# Substitutions in a minibinder against a Caldivirga COQ10 START domain protein

The target was the coenzyme Q-binding protein COQ10 START domain-containing protein from Caldivirga.

Target sequence: MIQFTVSKRTSIPKDTLWSLVSRVEDYPKYWHGHREVKVIGSSGGKLLVNIRFAFNGPLNHGTAYVELGNYTVTFNFLKGPFKGTHIIKVKDGELTSEWNIKLNPLLTPMSKWIINHFKQGSEHALERIIKDAELIMKTPSS

Starting binder sequence: EESISDVIFDFLSKFLAAFEQGKISKEEYREIARRINAEEGNEEKGLVYLEEEYEKVKRRAKQ

Structure prediction before any mutation:
Amino acid sequence: MIQFTVSKRTSIPKDTLWSLVSRVEDYPKYWHGHREVKVIGSSGGKLLVNIRFAFNGPLNHGTAYVELGNYTVTFNFLKGPFKGTHIIKVKDGELTSEWNIKLNPLLTPMSKWIINHFKQGSEHALERIIKDAELIMKTPSS
Amino acid sequence: EESISDVIFDFLSKFLAAFEQGKISKEEYREIARRINAEEGNEEKGLVYLEEEYEKVKRRAKQ
């Protein structure tokens, strides 16, 4: 069981952050462990996505349901290298990535390393989102 | 952009694939995974270890 939270403080308004965080198919731009996220359908107010992970071999694909809520995106991973949730929360002054997942049994022998890798990946992803949001605020809108 | 951690993860997935293809045993895969897990926090040492181990796998495949 892997459970952790990564947060970044920021002066970026929540609506600007949300304009990026809500773009589910753009997540590979931020979480490089996701090589592709493709919406393939919807059911019951949730998006069904296929995910190609940065991974070789039989665990390189998965599926998830994604819910978009009040400044919150919830991935519920159903198949793949792990199962469970990743929740991205947007608030004024704060951007948060929360993970609660179980690894596929083939990956458990390296669980300490994977925990650290996912923490680093989330840290970098939040930094990338904030950087892009800063660029949006500096770019004149039409 | 790409970190040492990303390169290490790529190597680990190559070993998993080698195990699934029968090129290394389950015991060999688990030992490699255990060893890299023990090097958590020392990415440079972990990468050197994985590079050396992957060369051994490649040499065995060429016999």

Every structure and outcome here was predicted, and none was measured.

Step 1. The substitution p.Ser13Gly removed a helix 1 side chain that lay against target Phe55 and Asn56 and hydrogen-bonded to the latter. It was predicted to be strongly beneficial, and this design became the running best. Gly13 only grazed the target's Phe55–Pro58 loop, but binder Asp10 gained a hydrogen bond to that loop's backbone, and binder Leu16 and Ala17 reached target Pro58. Losing the side chain probably let the helix settle closer.

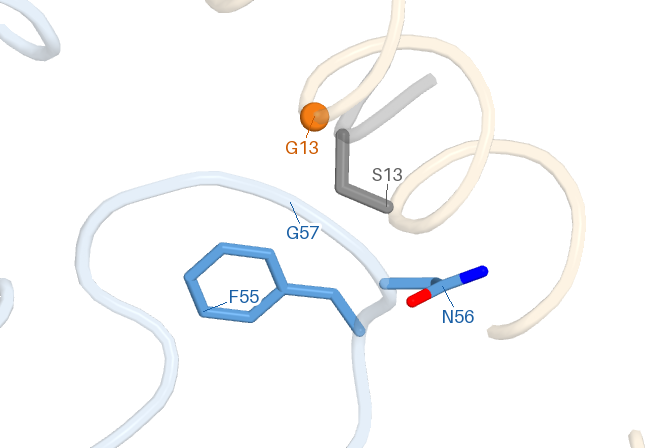
Close-up of p.Ser13Gly, with the old residue in gray, the new in orange, and target Phe55, Asn56 and Gly57 in blue. These views use one predicted model apiece and draw its polar contacts as dashes; the discussion ignores those that don't recur across predictions.

Step 2. In helix 2, p.Tyr29Phe replaced a tyrosine that touched target Met110 and hydrogen-bonded to the backbone of target Leu106. The predicted effect was neutral, so Tyr29 stayed. Phenylalanine rested against target Leu106 and Leu107, and this nonpolar contact may have offset the lost bond.

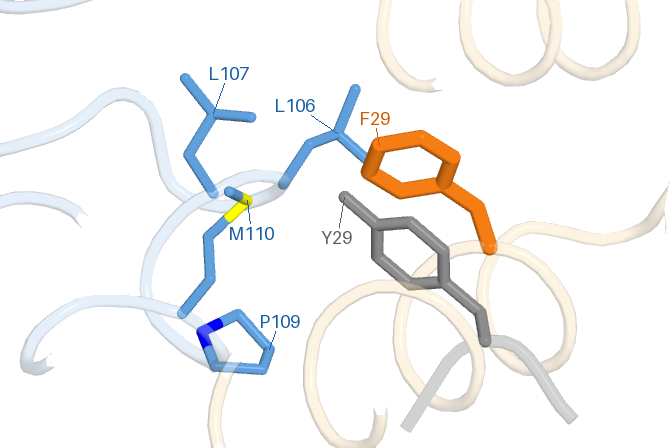
The substitution p.Tyr29Phe beside target Leu106, Leu107, Pro109 and Met110.

Step 3. Binder Leu16, nestled against target Pro58, Leu59 and Leu106, was changed by p.Leu16Arg in helix 1. This was predicted to be strongly deleterious and was discarded. No reliable binding arrangement emerged, so new contacts could not be assigned. Burying a charge among nonpolar residues was the likely problem.

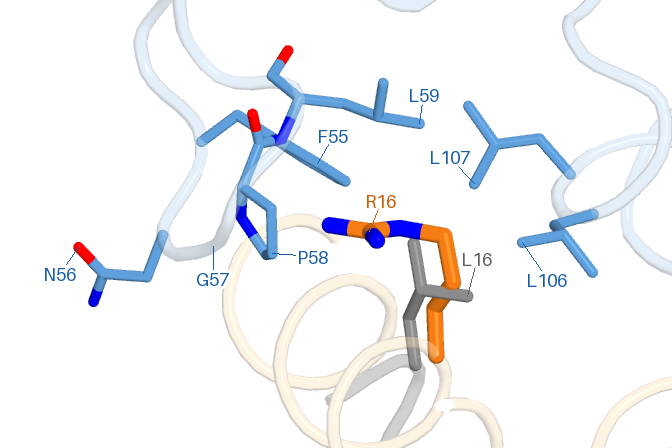
The site of p.Leu16Arg, with target residues including Pro58, Leu59 and Leu106.

Step 4. The substitution p.Lys26Leu altered a helix 2 residue with no stable target contact. It was predicted to be neutral, leaving the running best unchanged. Leucine merely brushed target Leu106, apparently too peripheral to bury much surface.

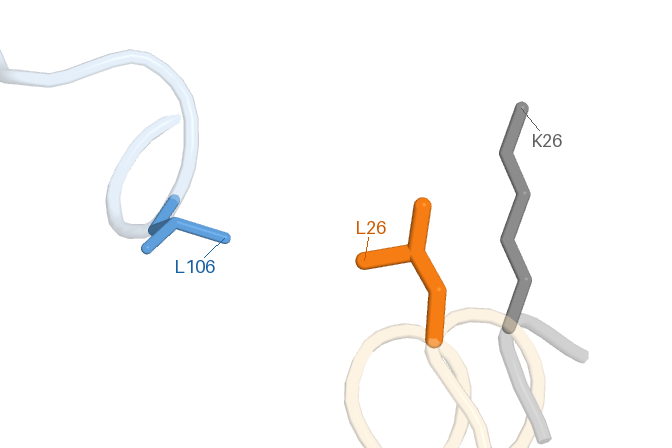
The substitution p.Lys26Leu near target Leu106.

Step 5. Next came p.Leu12Met + p.Glu40Ala. Binder Leu12, in helix 1, had touched target Met110 and Trp113, while the binder's loop residue Glu40 had contacted target Trp113 and hydrogen-bonded to target Asn116. Predicted to be beneficial, the pair joined the running best. Methionine kept the Met110 contact and alanine the Trp113 contact, while binder Arg30 and Asn37 gained packing against target Pro109. Helix 2 may have fitted better, but neither substitution could be credited alone.

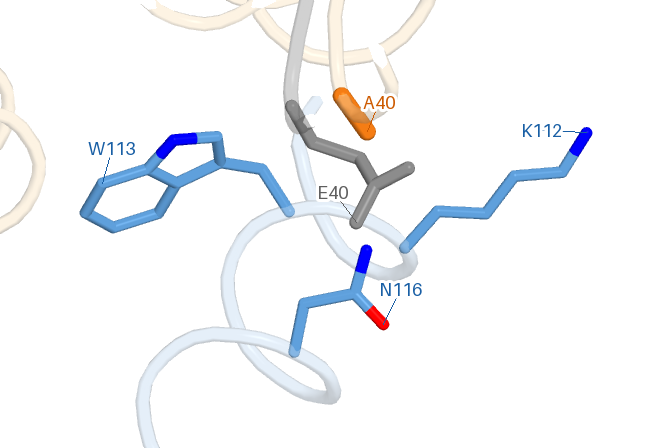
Close-up of p.Glu40Ala with target Lys112, Trp113 and Asn116.

Step 6. In helix 3, p.Glu43Asn replaced a glutamate that by then hydrogen-bonded to target Trp113. The change was predicted to be beneficial and was carried forward. Asparagine kept that bond, and binder Asp10 gained one to target Asn56. A shorter, uncharged partner perhaps suited the tryptophan better, although the contacts explained little.

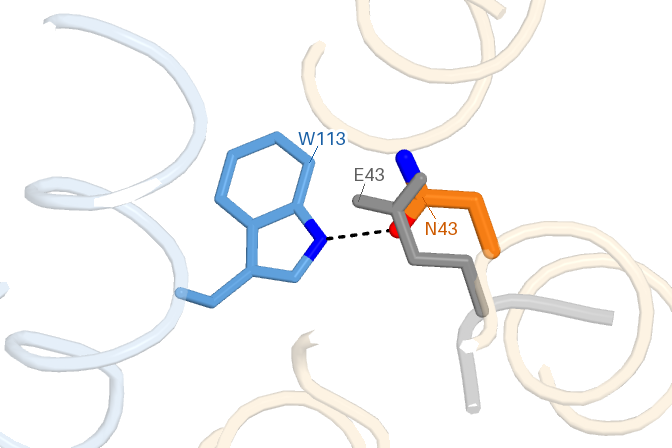
The substitution p.Glu43Asn beside target Trp113.

Step 7. The pair p.Ala17Gly + p.Ile36Val trimmed a helix 1 residue touching target Pro58 and a helix 2 residue touching target Trp113. Together they were predicted to be neutral, and neither was kept. Glycine only skimmed the proline, but valine still met the tryptophan and binder Phe19 reached target Leu106, so small losses and gains may have balanced.

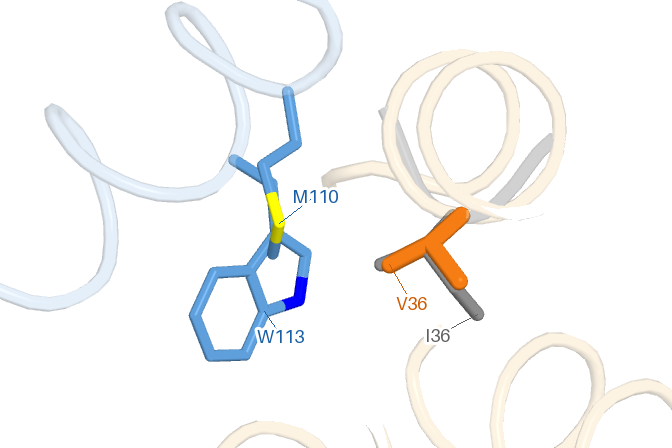
The site of p.Ile36Val with target Met110 and Trp113.

Step 8. With p.Glu20Asp + p.Gly41Asp, aspartate replaced both a helix 1 glutamate lying against target Pro58 and a loop glycine grazing target Asn116. The prediction was neutral, and the running best stood. Binder Asp20 retained the proline contact, and binder Asp41 formed a salt bridge with target Lys112. Such bridges often yield little when water competes for the charges, as it may have here.

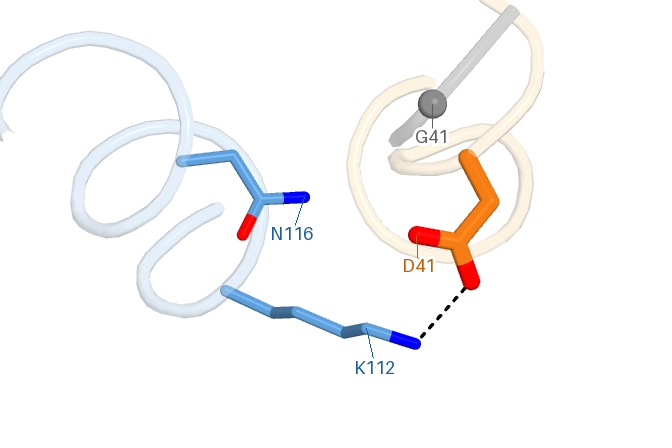
Close-up of p.Gly41Asp with target Lys112 and Asn116.

Step 9. The substitution p.Ala33Tyr enlarged a helix 2 residue that sat against target Pro109. It was predicted to be deleterious and was dropped. Tyrosine touched target Leu107, Pro109 and Met110, while binder Asp10 lost a hydrogen bond to target Asn56. Despite its added contacts, the ring may have disturbed the wider fit.

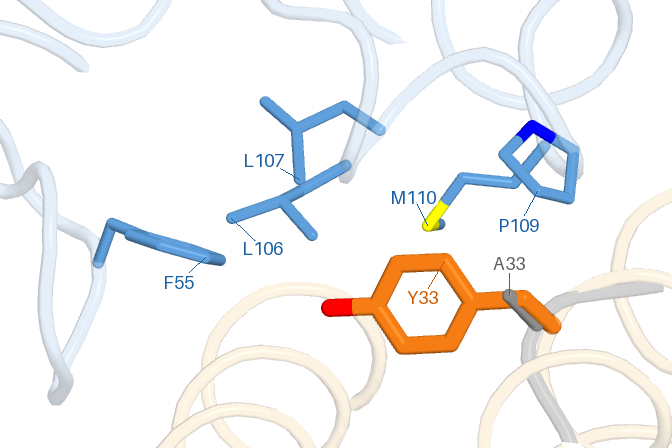
The substitution p.Ala33Tyr among target residues including Leu107, Pro109 and Met110.

Step 10. This step combined p.Glu20Arg + p.Asn37Phe. Binder Glu20 had touched target Pro58. Binder Asn37, in helix 2, had contacted target Pro109, Met110 and Lys112 and hydrogen-bonded to the target backbone at Ser111, Lys112 and Trp113. A strongly deleterious effect was predicted, and both were rejected. Arginine kept the proline contact, whereas phenylalanine lay against target Pro109, Met110 and Trp113 without those hydrogen bonds. Their loss was the likeliest cause, though neither substitution was tested alone.

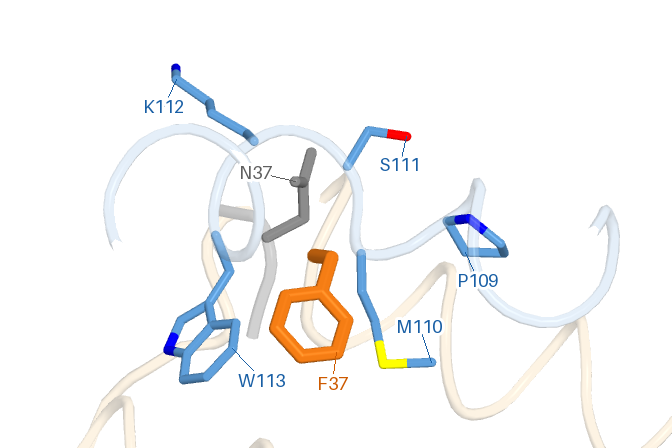
Close-up of p.Asn37Phe with target residues Pro109 through Trp113.

Step 11. On its own, p.Ile36Val shortened the helix 2 isoleucine resting on target Trp113. This was predicted to be neutral, and isoleucine remained. Valine preserved the contact, suggesting that the extra carbon was dispensable.

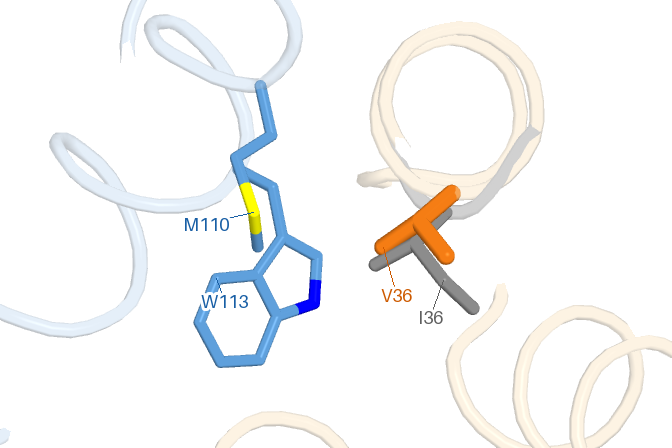
The substitution p.Ile36Val beside target Met110 and Trp113.

Step 12. In the binder's loop, p.Ala40Leu replaced the alanine touching target Lys112 and Trp113. The predicted outcome was strongly deleterious, so alanine was retained. Leucine found no lasting target contact, and binder Asn43 lost its hydrogen bond to target Trp113. The branched side chain probably could not fit where alanine had, shifting this region.

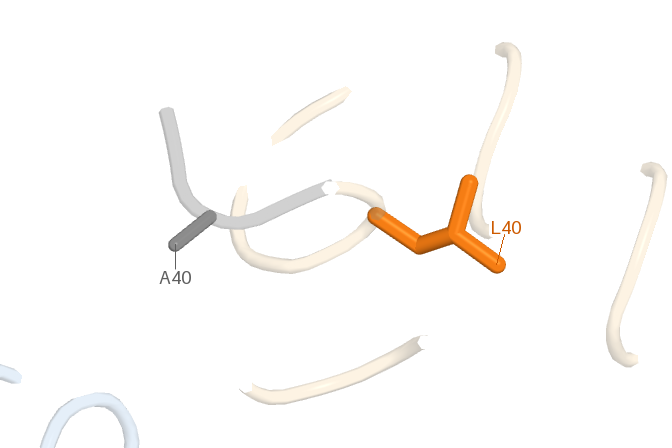
Close-up of p.Ala40Leu, with the old binder overlaid on the new pose.

Step 13. The substitution p.Gly13Tyr changed the helix 1 glycine that lightly touched the target's Phe55–Pro58 loop. It was predicted to be strongly deleterious and was not kept. Tyrosine reached target Phe55 and Leu107, but hydrogen bonds to target His117 and Asn56 disappeared, as did binder Leu16's contact with target Leu59. Together with step 1, this suggested that a side chain here obstructed close approach.

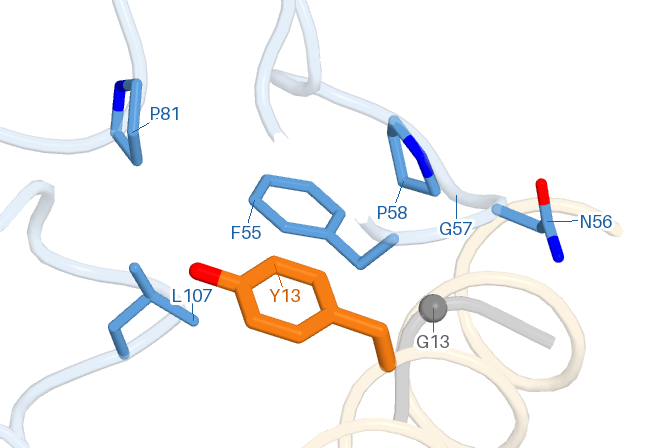
The site of p.Gly13Tyr, with target residues including Phe55, Asn56 and Leu107.

Step 14. In helix 2, p.Ile36Ala cut back the isoleucine lying against target Trp113. The change, predicted to be strongly deleterious, was set aside. Alanine scarcely reached the tryptophan, which also lost its contacts with binder Phe9 and Asn43. Since valine had been tolerated, the position seemed to need a minimum of nonpolar bulk.

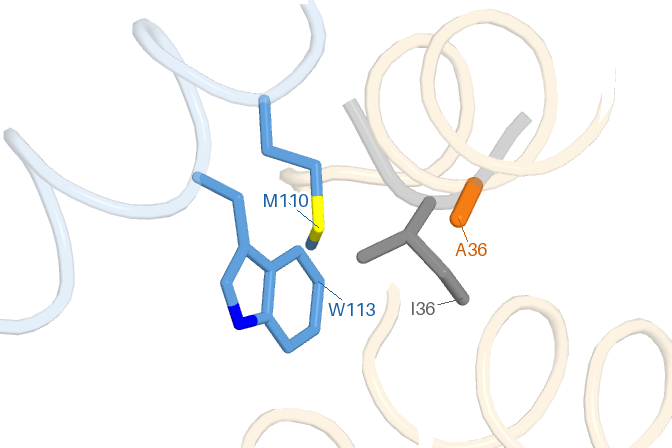
Close-up of p.Ile36Ala with target Met110 and Trp113.

Step 15. Binder Ala33, in contact with target Pro109, was changed by p.Ala33Val. The prediction was strongly deleterious, and alanine stayed. Valine touched target Pro109 and Met110, but binder Tyr29 and Arg30 lost their packing against target Leu106 and Pro109, respectively. Valine fared worse than the larger tyrosine, so branching near the backbone, also unfavorable in helices, may have mattered more than size.

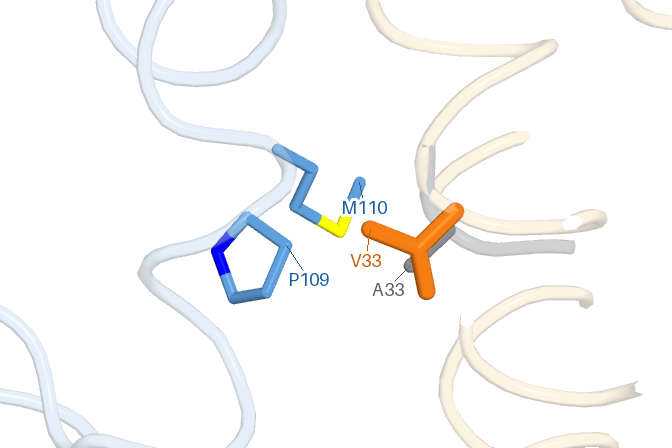
The substitution p.Ala33Val beside target Pro109 and Met110.

Step 16. The pair p.Glu1Asp + p.Leu16Trp changed the binder's first residue, which had no consistent target partner, and the helix 1 leucine touching target Pro58, Leu59 and Leu106. It was predicted to be neutral and was not adopted. Aspartate brushed target His32. Tryptophan kept leucine's partners and added target Phe55, Asn104 and Leu107, while binder Asp10 lost a hydrogen bond to target Asn56. This patch apparently tolerated nonpolar bulk far better than arginine's charge.

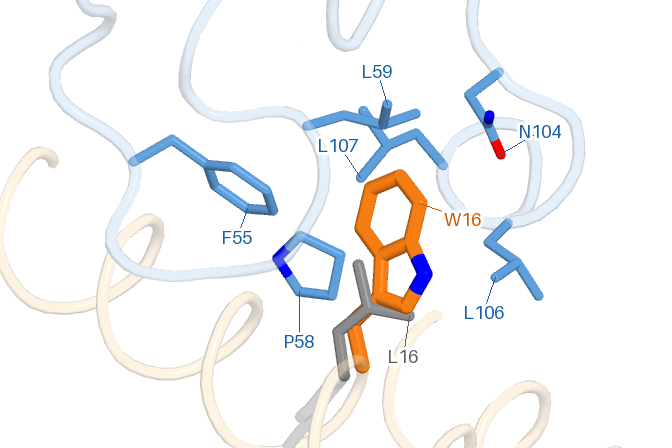
Close-up of p.Leu16Trp with target Phe55, Pro58, Leu59, Asn104, Leu106 and Leu107.

Step 17. In p.Ala17Val + p.Ala33Tyr, the binder alanines facing target Pro58 and Pro109 were both enlarged. The combination was predicted to be strongly deleterious and was discarded. Valine only grazed target Asn56, Gly57 and Pro58, while tyrosine made the same contacts as in step 9. Because tyrosine alone had cost less, valine probably added to the penalty, perhaps by hindering approach to the target loop.

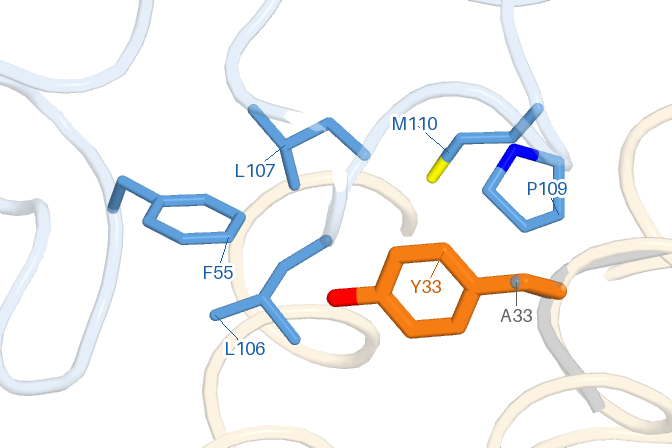
The site of p.Ala33Tyr with target Phe55, Leu106, Leu107, Pro109 and Met110.

The best design overall carried p.Leu12Met + p.Ser13Gly + p.Glu40Ala + p.Glu43Asn, a combination predicted to be strongly beneficial relative to the start, with a confidently modelled interface.

Final binder sequence: EESISDVIFDFMGKFLAAFEQGKISKEEYREIARRINAEAGNNEKGLVYLEEEYEKVKRRAKQ

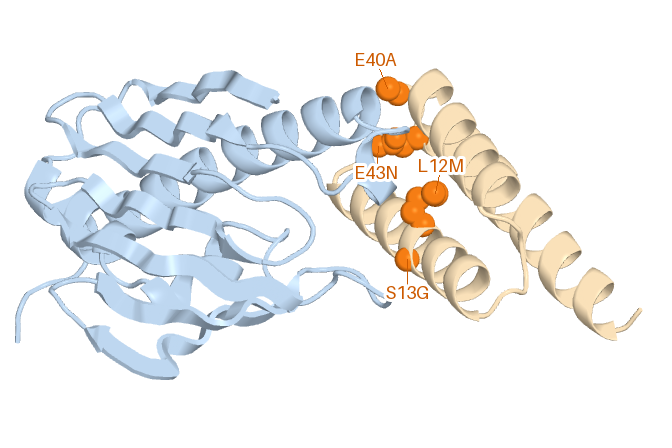
The whole final complex, with the target in pale blue, the binder in pale orange and side chains that differ from the start as orange spheres.

The predictions favored a close fit over a longer list of contacts. Against the target's Phe55–Leu59 loop, they favored glycine at binder position 13, a small residue at 17 and a large nonpolar one at 16, with binder Asp10 hydrogen-bonding to target Asn56. Around target Pro109 and Trp113, they favored alanine at binder positions 33 and 40, isoleucine or valine at 36, and asparagine at 43 and probably at 37, where it bonded to the target backbone. Binder Ser5, Ile8 and Phe9 also lined target Trp113 but were never varied. The choices to avoid in the binder were arginine at 16, added bulk at 13 or 33, leucine at 40, alanine at 36 and, probably, any loss of the hydrogen bonds at 37.